The target is a DNA-binding HxlR family transcriptional regulator from Bacteroidota.

Target sequence: MKKENSTNSINSQYLLNTCDFNYVLQLISGRWKSQIIFSIAHGNNRFSLIKNDLENISDQVLGRQLKMLEKEGIIERAEISETIPKGIKYTFTQKADSLIPLLRQLCYWGGQNRLTE

Starting antibody Fv, numbered sequentially along each chain: VH: EVQLVESGAEVKKPGSSVKVSCKASGGIFINFTISWVRQAPGQGLEWMGRILTFFFDTRYAQKFQGRVTITADESTSTAYMELSSLRSEDTAVYYCARLINNGDDDPKDYWGQGTTVTVSS VL: QSALTQPASVSGSLGQSVTISCTGTSSLNLGLLPVSWYQQHPGKAPNLMIYDSKRASGVSNRFSGSKSGNTASLTISGLQAEDEADYYCSSKGARNRVVFGGGTKLTVL

Modelled complex:
Amino acid sequence: MKKENSTNSINSQYLLNTCDFNYVLQLISGRWKSQIIFSIAHGNNRFSLIKNDLENISDQVLGRQLKMLEKEGIIERAEISETIPKGIKYTFTQKADSLIPLLRQLCYWGGQNRLTE
Amino acid sequence: EVQLVESGAEVKKPGSSVKVSCKASGGIFINFTISWVRQAPGQGLEWMGRILTFFFDTRYAQKFQGRVTITADESTSTAYMELSSLRSEDTAVYYCARLINNGDDDPKDYWGQGTTVTVSS
Amino acid sequence: QSALTQPASVSGSLGQSVTISCTGTSSLNLGLLPVSWYQQHPGKAPNLMIYDSKRASGVSNRFSGSKSGNTASLTISGLQAEDEADYYCSSKGARNRVVFGGGTKLTVL
Repeated sequence: MKKENSTNSINSQYLLNTCDFNYVLQLISGRWKSQIIFSIAHGNNRFSLIKNDLENISDQVLGRQLKMLEKEGIIERAEISETIPKGIKYTFTQKADSLIPLLRQLCYWGGQNRLTE
Repeated sequence: EVQLVESGAEVKKPGSSVKVSCKASGGIFINFTISWVRQAPGQGLEWMGRILTFFFDTRYAQKFQGRVTITADESTSTAYMELSSLRSEDTAVYYCARLINNGDDDPKDYWGQGTTVTVSS
Repeated sequence: QSALTQPASVSGSLGQSVTISCTGTSSLNLGLLPVSWYQQHPGKAPNLMIYDSKRASGVSNRFSGSKSGNTASLTISGLQAEDEADYYCSSKGARNRVVFGGGTKLTVL
């Protein structure tokens, strides 16, 4: 079903351009999403590696977070043909490749601007 | 192609500090994770800590927590390790290394030549 | 706390095979983590030989790595004099913390 209320609300949504930034916040928000992204960026590209890196995440929670990141188009799964049963390798998508450098810039800004005594 | 070159040997007194440099070339420095590994005479390899230069994230071995500081300078492509409150047992060769990441498929490491630090009274 | 246990020494005759073991702990489970093997000659930096089951570039196929449960093994077949060195296993724990085994001195008889 298309949203034809869209014409009148387009001007309101245009004035709410902050929605694009809020979309980015949704992609990385929560206790685990950003930590999982950074863990994968550090080379932990398998479920067991990510779980080991994060220490206190349950299998159920990690599984859900990975599914959410996959559904959002941040990561994708690939089979590792060398294992029996075949393993799953998580890699960043092309969409995520343009996002990761921006996250680095935010980390840099945070380091330069966090309040210290 | 990637090379890590460390600063020269140092002789230090107990209680002082040492700062060893590790200049990287032949690669993209911000993509490096630089570890520091030491080896006392006749002893094994001991990991001290690392810096993930991309995110400015440091992690130290618990044994060295509070005495070691690892930093990086992008403008000179140089990592640093500073060890404070030196004791005679800190006499060792100190290596910087870009170690293979867990998910890498191409087995490659890059190691500095080692910096000898001697702590004597 | 987490440590990798290696025998202090192993020996073998020219042309024979030797196996060096590396056993993790409950908190550093080598069945779930890649294991690296390093060769170190006196006065030299360590040299990466094996990452999990893959040989580093330029490493002879006489070197192979395997795992069973929480124990990783480095096997060197057709021993040569230049294989006499110290060998270390390594793996990464939480927060990309690196652990080295205590090292094994290989003597070629």

All structures and binding changes described here are computed predictions, not experimental observations.

Problem: What happens if we mutate light-chain glycine 93 to tyrosine, in CDR-L3?

Solution: The predicted effect is negative. Gly93 only grazes target Asn52, and with tyrosine the antibody cannot be placed reliably on the target. There may be too little room for a ring. The starting design remains the incumbent, our best so far.

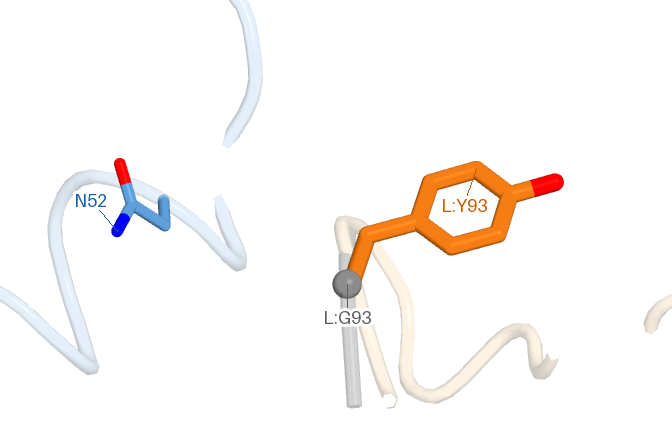
Light-chain glycine 93 to tyrosine beside target Asn52, with the old side chain gray, the new one orange and the target's residues blue. These views use one predicted model apiece and draw its polar contacts as dashes; the discussion ignores those that don't recur across predictions.

Problem: How does heavy-chain asparagine 102 to phenylalanine fare alongside light-chain leucine 32 to tyrosine?

Solution: The pair is predicted to destabilize the complex. In CDR-H3, Asn102 hydrogen-bonds to target Asn44 and rests against Leu49, while Leu32 in CDR-L1 brushes target Ser48 and Leu49. The variant has no dependable modelled structure, and neither mutation can be blamed alone.

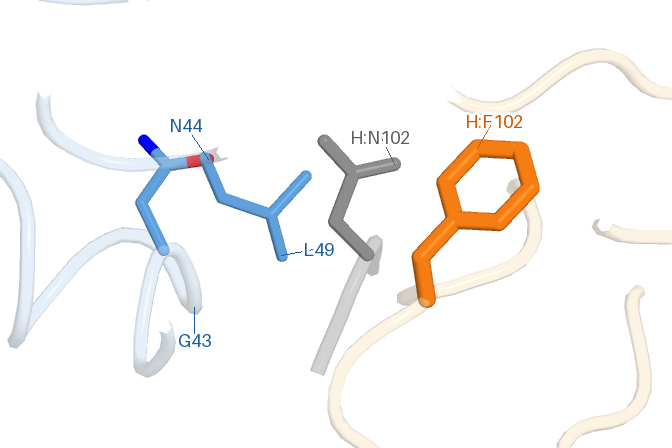
Heavy-chain asparagine 102 to phenylalanine, with target Gly43, Asn44 and Leu49.

Problem: What about heavy-chain phenylalanine 55 to leucine, in CDR-H2?

Solution: This is predicted to be advantageous, and it becomes the incumbent. Phe55 contacts target Phe38, Ala41, Ile100, Leu103, Arg104 and Cys107; leucine keeps only Phe38 and Cys107. However, the antibody shifts. Heavy-chain Phe54 reaches target Phe38, and heavy-chain Asn101 and light-chain Asn96 gain hydrogen bonds to the target backbone, while heavy-chain Asn102 and Gly103 lose their bonds. The benefit may come from this rearrangement.

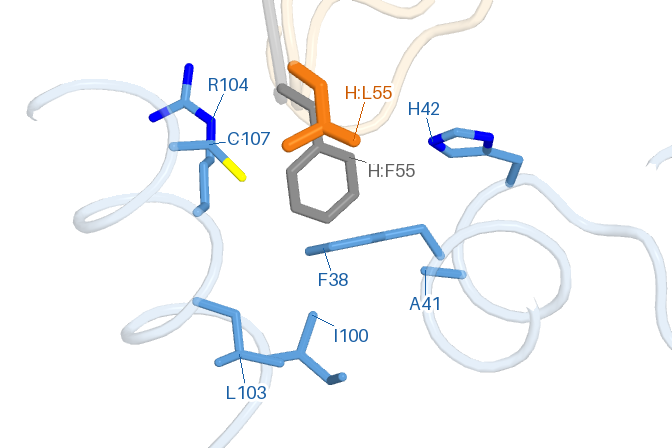
Heavy-chain phenylalanine 55 to leucine, among target residues including Phe38, Leu103 and Cys107.

Problem: In CDR-H3, what follows from heavy-chain asparagine 102 to threonine plus aspartate 104 to histidine?

Solution: The variant is predicted to be severely damaging. Asn102 now lies against target Gly43, and heavy-chain Asp104 sits just within reach of target Asn45 and Lys89. After mutation, no reliable binding geometry emerges. Losing a negative charge near that lysine could contribute, but the two effects are not separated.

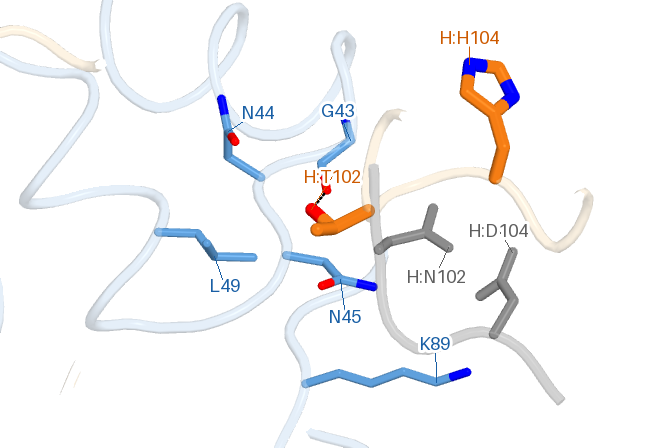
Heavy-chain asparagine 102 to threonine and aspartate 104 to histidine, near target Gly43, Asn45 and Lys89.

Problem: Suppose we combine heavy-chain asparagine 102 to tyrosine with light-chain arginine 95 to lysine. What results?

Solution: The predicted effect is negative. Tyrosine only skims target Gly43 and Asn45. In CDR-L3, lysine preserves arginine's salt bridge to target Glu55 but not its hydrogen bonds to the backbone of Asn52 and Asp53. Heavy-chain Asn101 also loses its bond to target His42, so both loops appear to loosen.

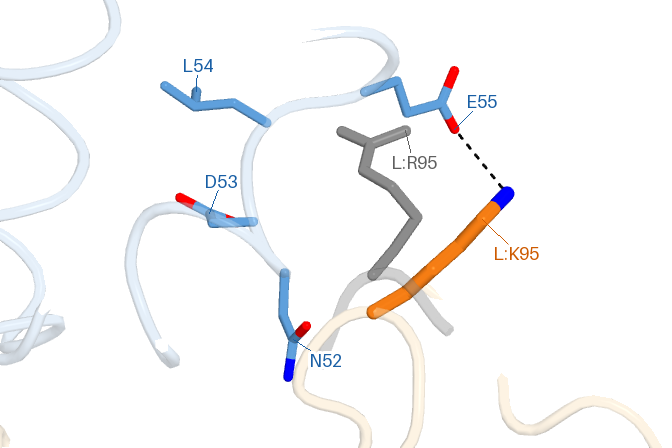
Light-chain arginine 95 to lysine, beside target Asn52 through Glu55.

Problem: What does heavy-chain arginine 59 to serine do in CDR-H2?

Solution: It is predicted to destabilize the complex. Arg59 forms a salt bridge with target Asp53, whereas short, neutral serine makes no lasting contact. The light chain gains contacts with target Asp53 and Glu55 but loses hydrogen bonds to Ser48, Leu49 and Asn52, apparently a poor exchange.

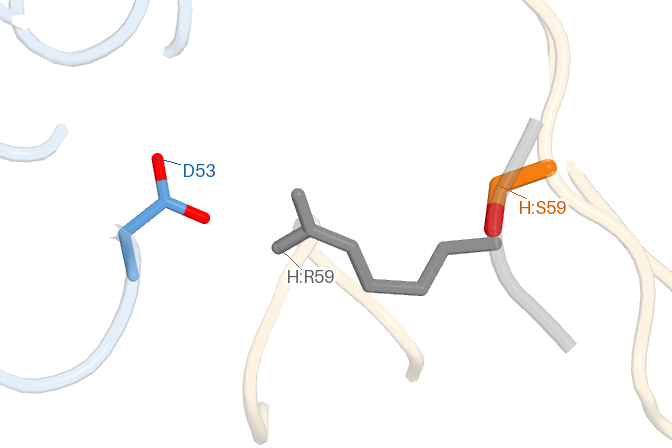
Heavy-chain arginine 59 to serine, with target Asp53.

Problem: How does CDR-L3 respond to light-chain arginine 95 to lysine plus asparagine 96 to phenylalanine?

Solution: The predicted effect is strongly negative. Arg95 engages target Asn52, Asp53 and Glu55, and its neighbour Asn96 hydrogen-bonds to target Asn44, Asn52 and the Leu49 backbone. A phenyl ring cannot supply such bonds, which may matter, although this double variant yields no trustworthy structure to check.

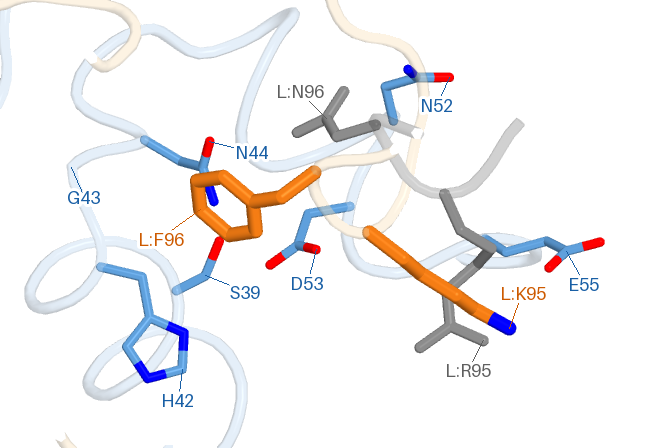
Light-chain arginine 95 to lysine and asparagine 96 to phenylalanine, overlaid on the incumbent's pose near target Asn44, Asn52, Asp53 and Glu55.

Problem: What would you expect from heavy-chain threonine 53 to glutamine, in CDR-H2?

Solution: The mutation is predicted to be damaging. Threonine hardly reaches target Arg104, while glutamine hydrogen-bonds to it through its own backbone. But the antibody moves, gaining contacts at heavy-chain Phe56 and Asn102 while losing others, including the salt bridge from heavy-chain Arg59. Those losses may outweigh the gains.

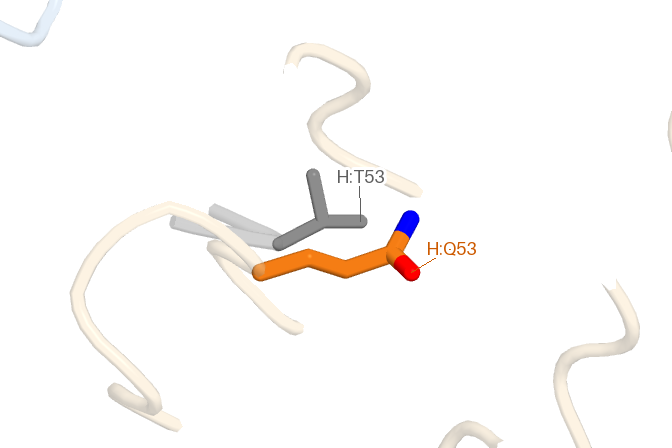
Heavy-chain threonine 53 to glutamine, with no target residue near enough to draw.

Problem: And next door, heavy-chain phenylalanine 54 to glutamate?

Solution: This is predicted to destabilize the complex greatly. Phe54 lies against target Phe38, Ile100 and Arg104, and its backbone hydrogen-bonds to that arginine. With glutamate, the antibody's placement becomes uncertain. Burying a charge against hydrophobic residues is probably costly, even with an arginine nearby.

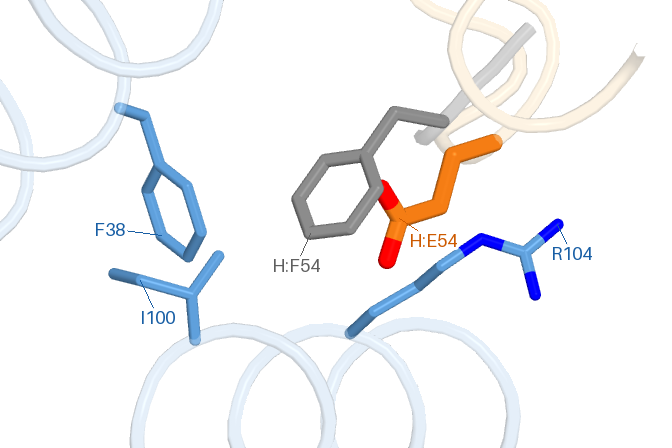
Heavy-chain phenylalanine 54 to glutamate, overlaid on the incumbent's pose with target Phe38, Ile100 and Arg104.

Problem: What comes of heavy-chain leucine 52 to phenylalanine together with leucine 55 to phenylalanine?

Solution: The pair is predicted to stabilize the complex, and both mutations pass into the new incumbent. Phe52 adds target Ala41 to leucine's contact with His42. The restored heavy-chain Phe55 regains target Ala41, Leu103 and Arg104. The antibody shifts, bringing heavy-chain Arg50 against target His42 and breaking the heavy-chain Arg59 salt bridge. Fuller CDR-H2 packing plausibly helps, but neither ring earns the credit alone, particularly since leucine was favored at 55 earlier.

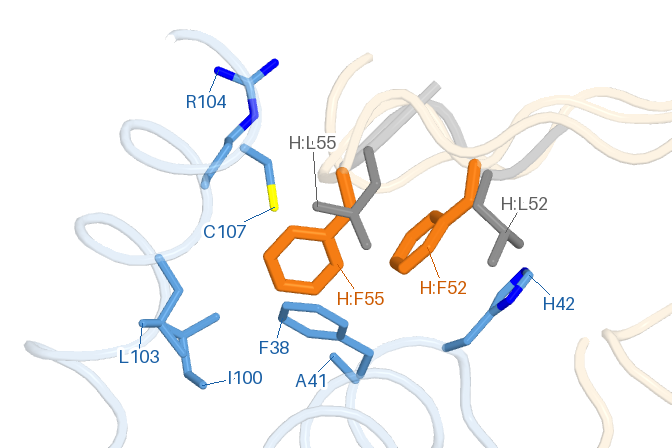
Heavy-chain leucines 52 and 55 to phenylalanine, near target Phe38, Ala41, His42 and Arg104.

Problem: Where does light-chain asparagine 96 to leucine leave us?

Solution: It is predicted to be tolerated, without displacing the incumbent. Leucine keeps the packing against target His42 but gives up hydrogen bonds to His42, Asn44 and Asp53. Heavy-chain Asp57 takes over from Thr33 and Arg50 in contacting that histidine, perhaps compensating.

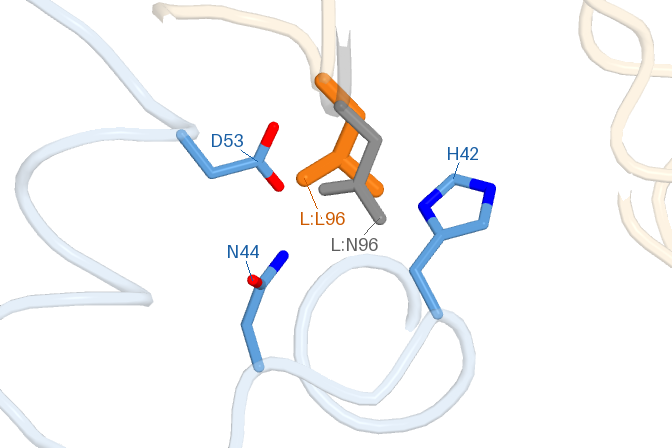
Light-chain asparagine 96 to leucine, with target His42, Asn44 and Asp53.

Problem: What is the effect of heavy-chain phenylalanine 55 to tryptophan?

Solution: It is predicted to be highly damaging. Tryptophan retains all of phenylalanine's partners and adds target Ile100, while heavy-chain Arg50 leaves target His42. These contacts do not explain so large a penalty, though the bigger ring might strain the fit.

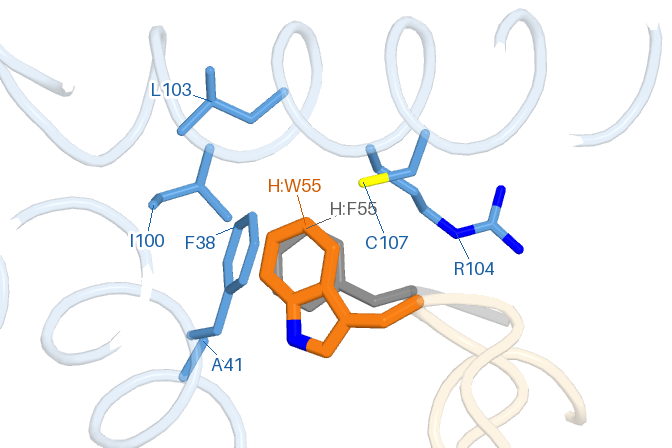
Heavy-chain phenylalanine 55 to tryptophan, among target residues including Phe38, Ile100 and Cys107.

Problem: How about heavy-chain isoleucine 30 to tyrosine, in CDR-H1, with aspartate 105 to glutamine, in CDR-H3?

Solution: Together their predicted effect is negative. Tyrosine leans on target Arg104 as isoleucine does, and glutamine loses aspartate's faint contact with target Lys89. Weaker charge attraction is possible, but such small contact changes leave the cause open.

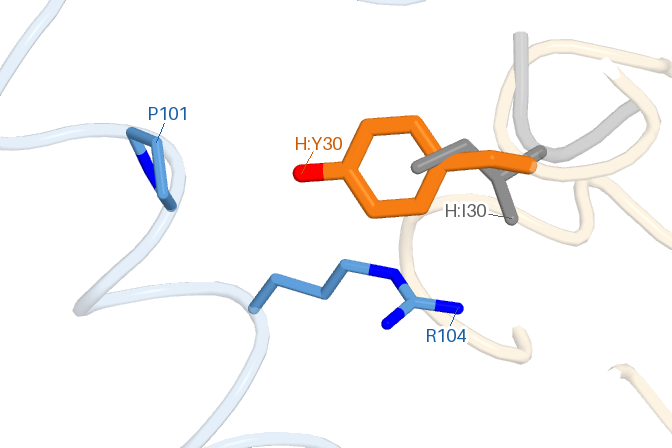
Heavy-chain isoleucine 30 to tyrosine, with target Pro101 and Arg104.

Problem: How does light-chain glycine 93 to tyrosine behave in the present incumbent?

Solution: Again it is predicted to destabilize the complex. The glycine backbone now hydrogen-bonds to target Asn52, which tyrosine merely grazes. Light-chain Lys92 and heavy-chain Asn102 also lose hydrogen bonds, although light-chain Arg97 gains a salt bridge to target Glu55. Both attempts suggest that this loop benefits from glycine's smallness or flexibility.

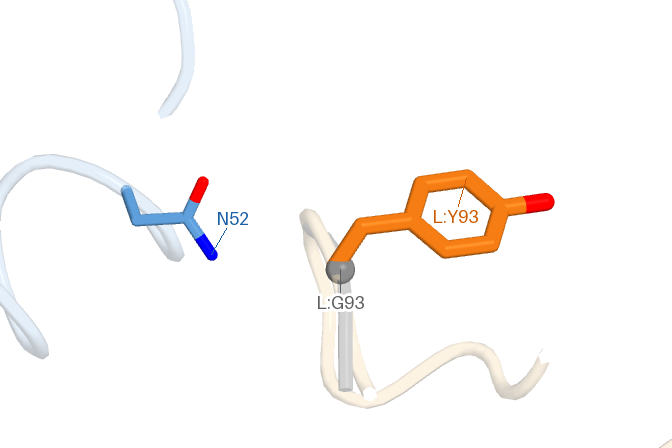
Light-chain glycine 93 to tyrosine, next to target Asn52.

Problem: What if we change heavy-chain phenylalanine 54 to glutamine?

Solution: The predicted effect is neutral, and the incumbent stays. Glutamine loses the ring's packing on target Ile100 and Arg104 but keeps the backbone hydrogen bond, while heavy-chain Phe55 picks up the isoleucine. Glutamate's earlier penalty may therefore reflect its charge more than the missing ring, although the incumbent differed.

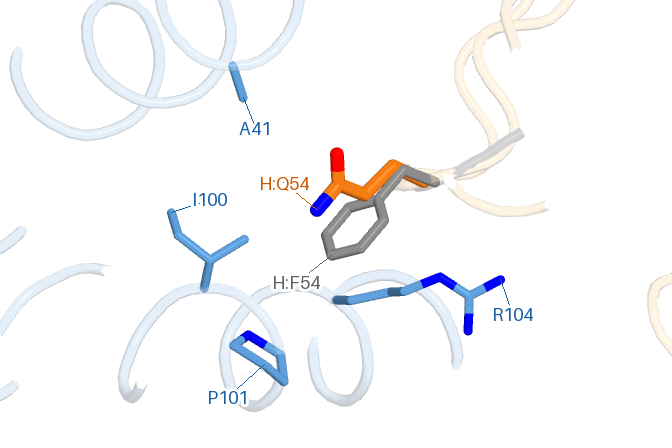
Heavy-chain phenylalanine 54 to glutamine, with target Ala41, Ile100, Pro101 and Arg104.

Problem: What does CDR-H3 make of heavy-chain glycine 103 to proline?

Solution: The predicted effect is positive, and this variant becomes the incumbent. Glycine's backbone hydrogen bond to target Gly43 gives way to proline packing against target Arg46 and Leu49. Heavy-chain Asn102 moves from target Asn44 and Leu49 to Gly43 and Asn45, and heavy-chain Arg59 recovers its salt bridge. Added nonpolar contact and a stiffer loop may both contribute.

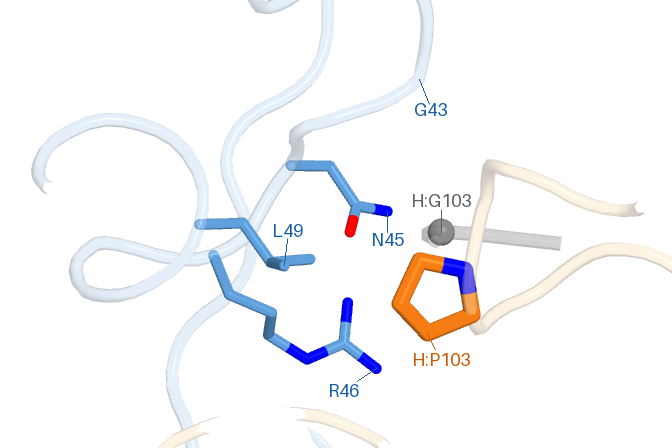
Heavy-chain glycine 103 to proline, with target Gly43, Asn45, Arg46 and Leu49.

Problem: What does light-chain arginine 95 to lysine do by itself?

Solution: It is predicted to be tolerated, and the incumbent keeps arginine. Lysine retains the salt bridge to target Glu55 and the backbone bond with Asn52, losing the bond to Asp53. Either positive residue seems to serve, hinting that the earlier pairs containing this mutation suffered from their other change.

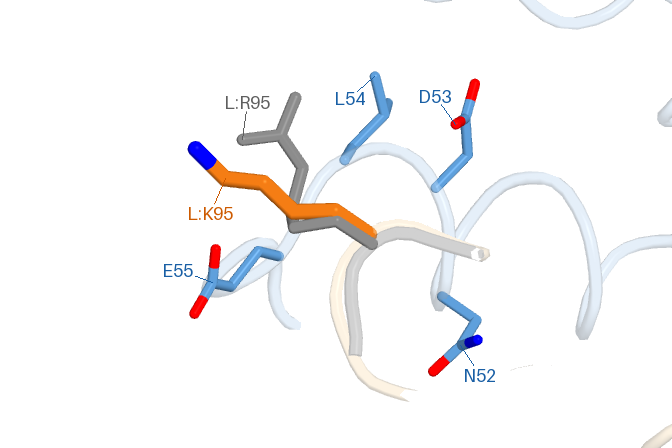
Light-chain arginine 95 to lysine, with target Asn52, Asp53, Leu54 and Glu55.

The best design overall carries heavy-chain leucine 52 to phenylalanine and glycine 103 to proline, with position 55 back at phenylalanine. Its predicted binding is far better than that of the start.

Final sequence: VH: EVQLVESGAEVKKPGSSVKVSCKASGGIFINFTISWVRQAPGQGLEWMGRIFTFFFDTRYAQKFQGRVTITADESTSTAYMELSSLRSEDTAVYYCARLINNPDDDPKDYWGQGTTVTVSS VL: QSALTQPASVSGSLGQSVTISCTGTSSLNLGLLPVSWYQQHPGKAPNLMIYDSKRASGVSNRFSGSKSGNTASLTISGLQAEDEADYYCSSKGARNRVVFGGGTKLTVL

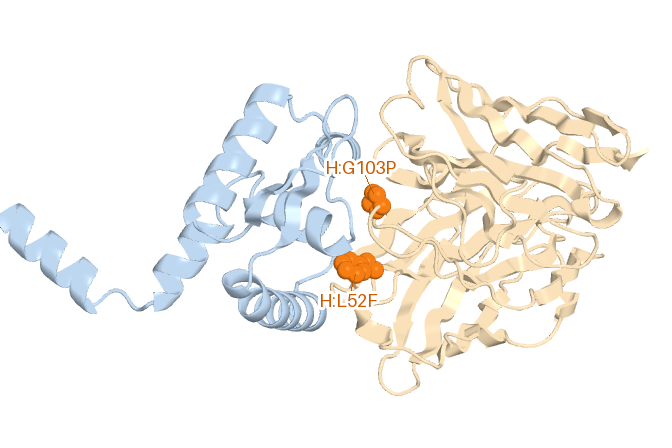
The final complex, with the target pale blue, the antibody pale orange and side chains that differ from the start as orange spheres.

What, then, does this target want from a binder? The predictions favor a hydrophobic CDR-H2 against its helices: heavy-chain Phe52 on target Ala41 and His42, heavy-chain Phe55 among target Phe38, Leu103 and Cys107, and heavy-chain Phe56 on target Tyr108. Heavy-chain position 55 suits phenylalanine or leucine, depending on context, while 54 accepts phenylalanine or neutral glutamine.

Around that patch, they favor complementary charges, with heavy-chain Arg59, Glu74 and Asp104 facing target Asp53, Arg104 and the Arg46–Lys89 pair respectively, and arginine or lysine at light-chain 95 facing target Glu55. They also favor compact CDR3 residues: heavy-chain Asn102 and Pro103, light-chain Gly93, and asparagine or leucine at light-chain 96.

The predictions argue against tryptophan at heavy-chain 55, glutamate at 54, glutamine at 53 and serine at 59, and against tyrosine at light-chain 93. Replacing heavy-chain Asn102 or placing phenylalanine at light-chain 96 also looks risky, though that evidence comes only from paired mutations.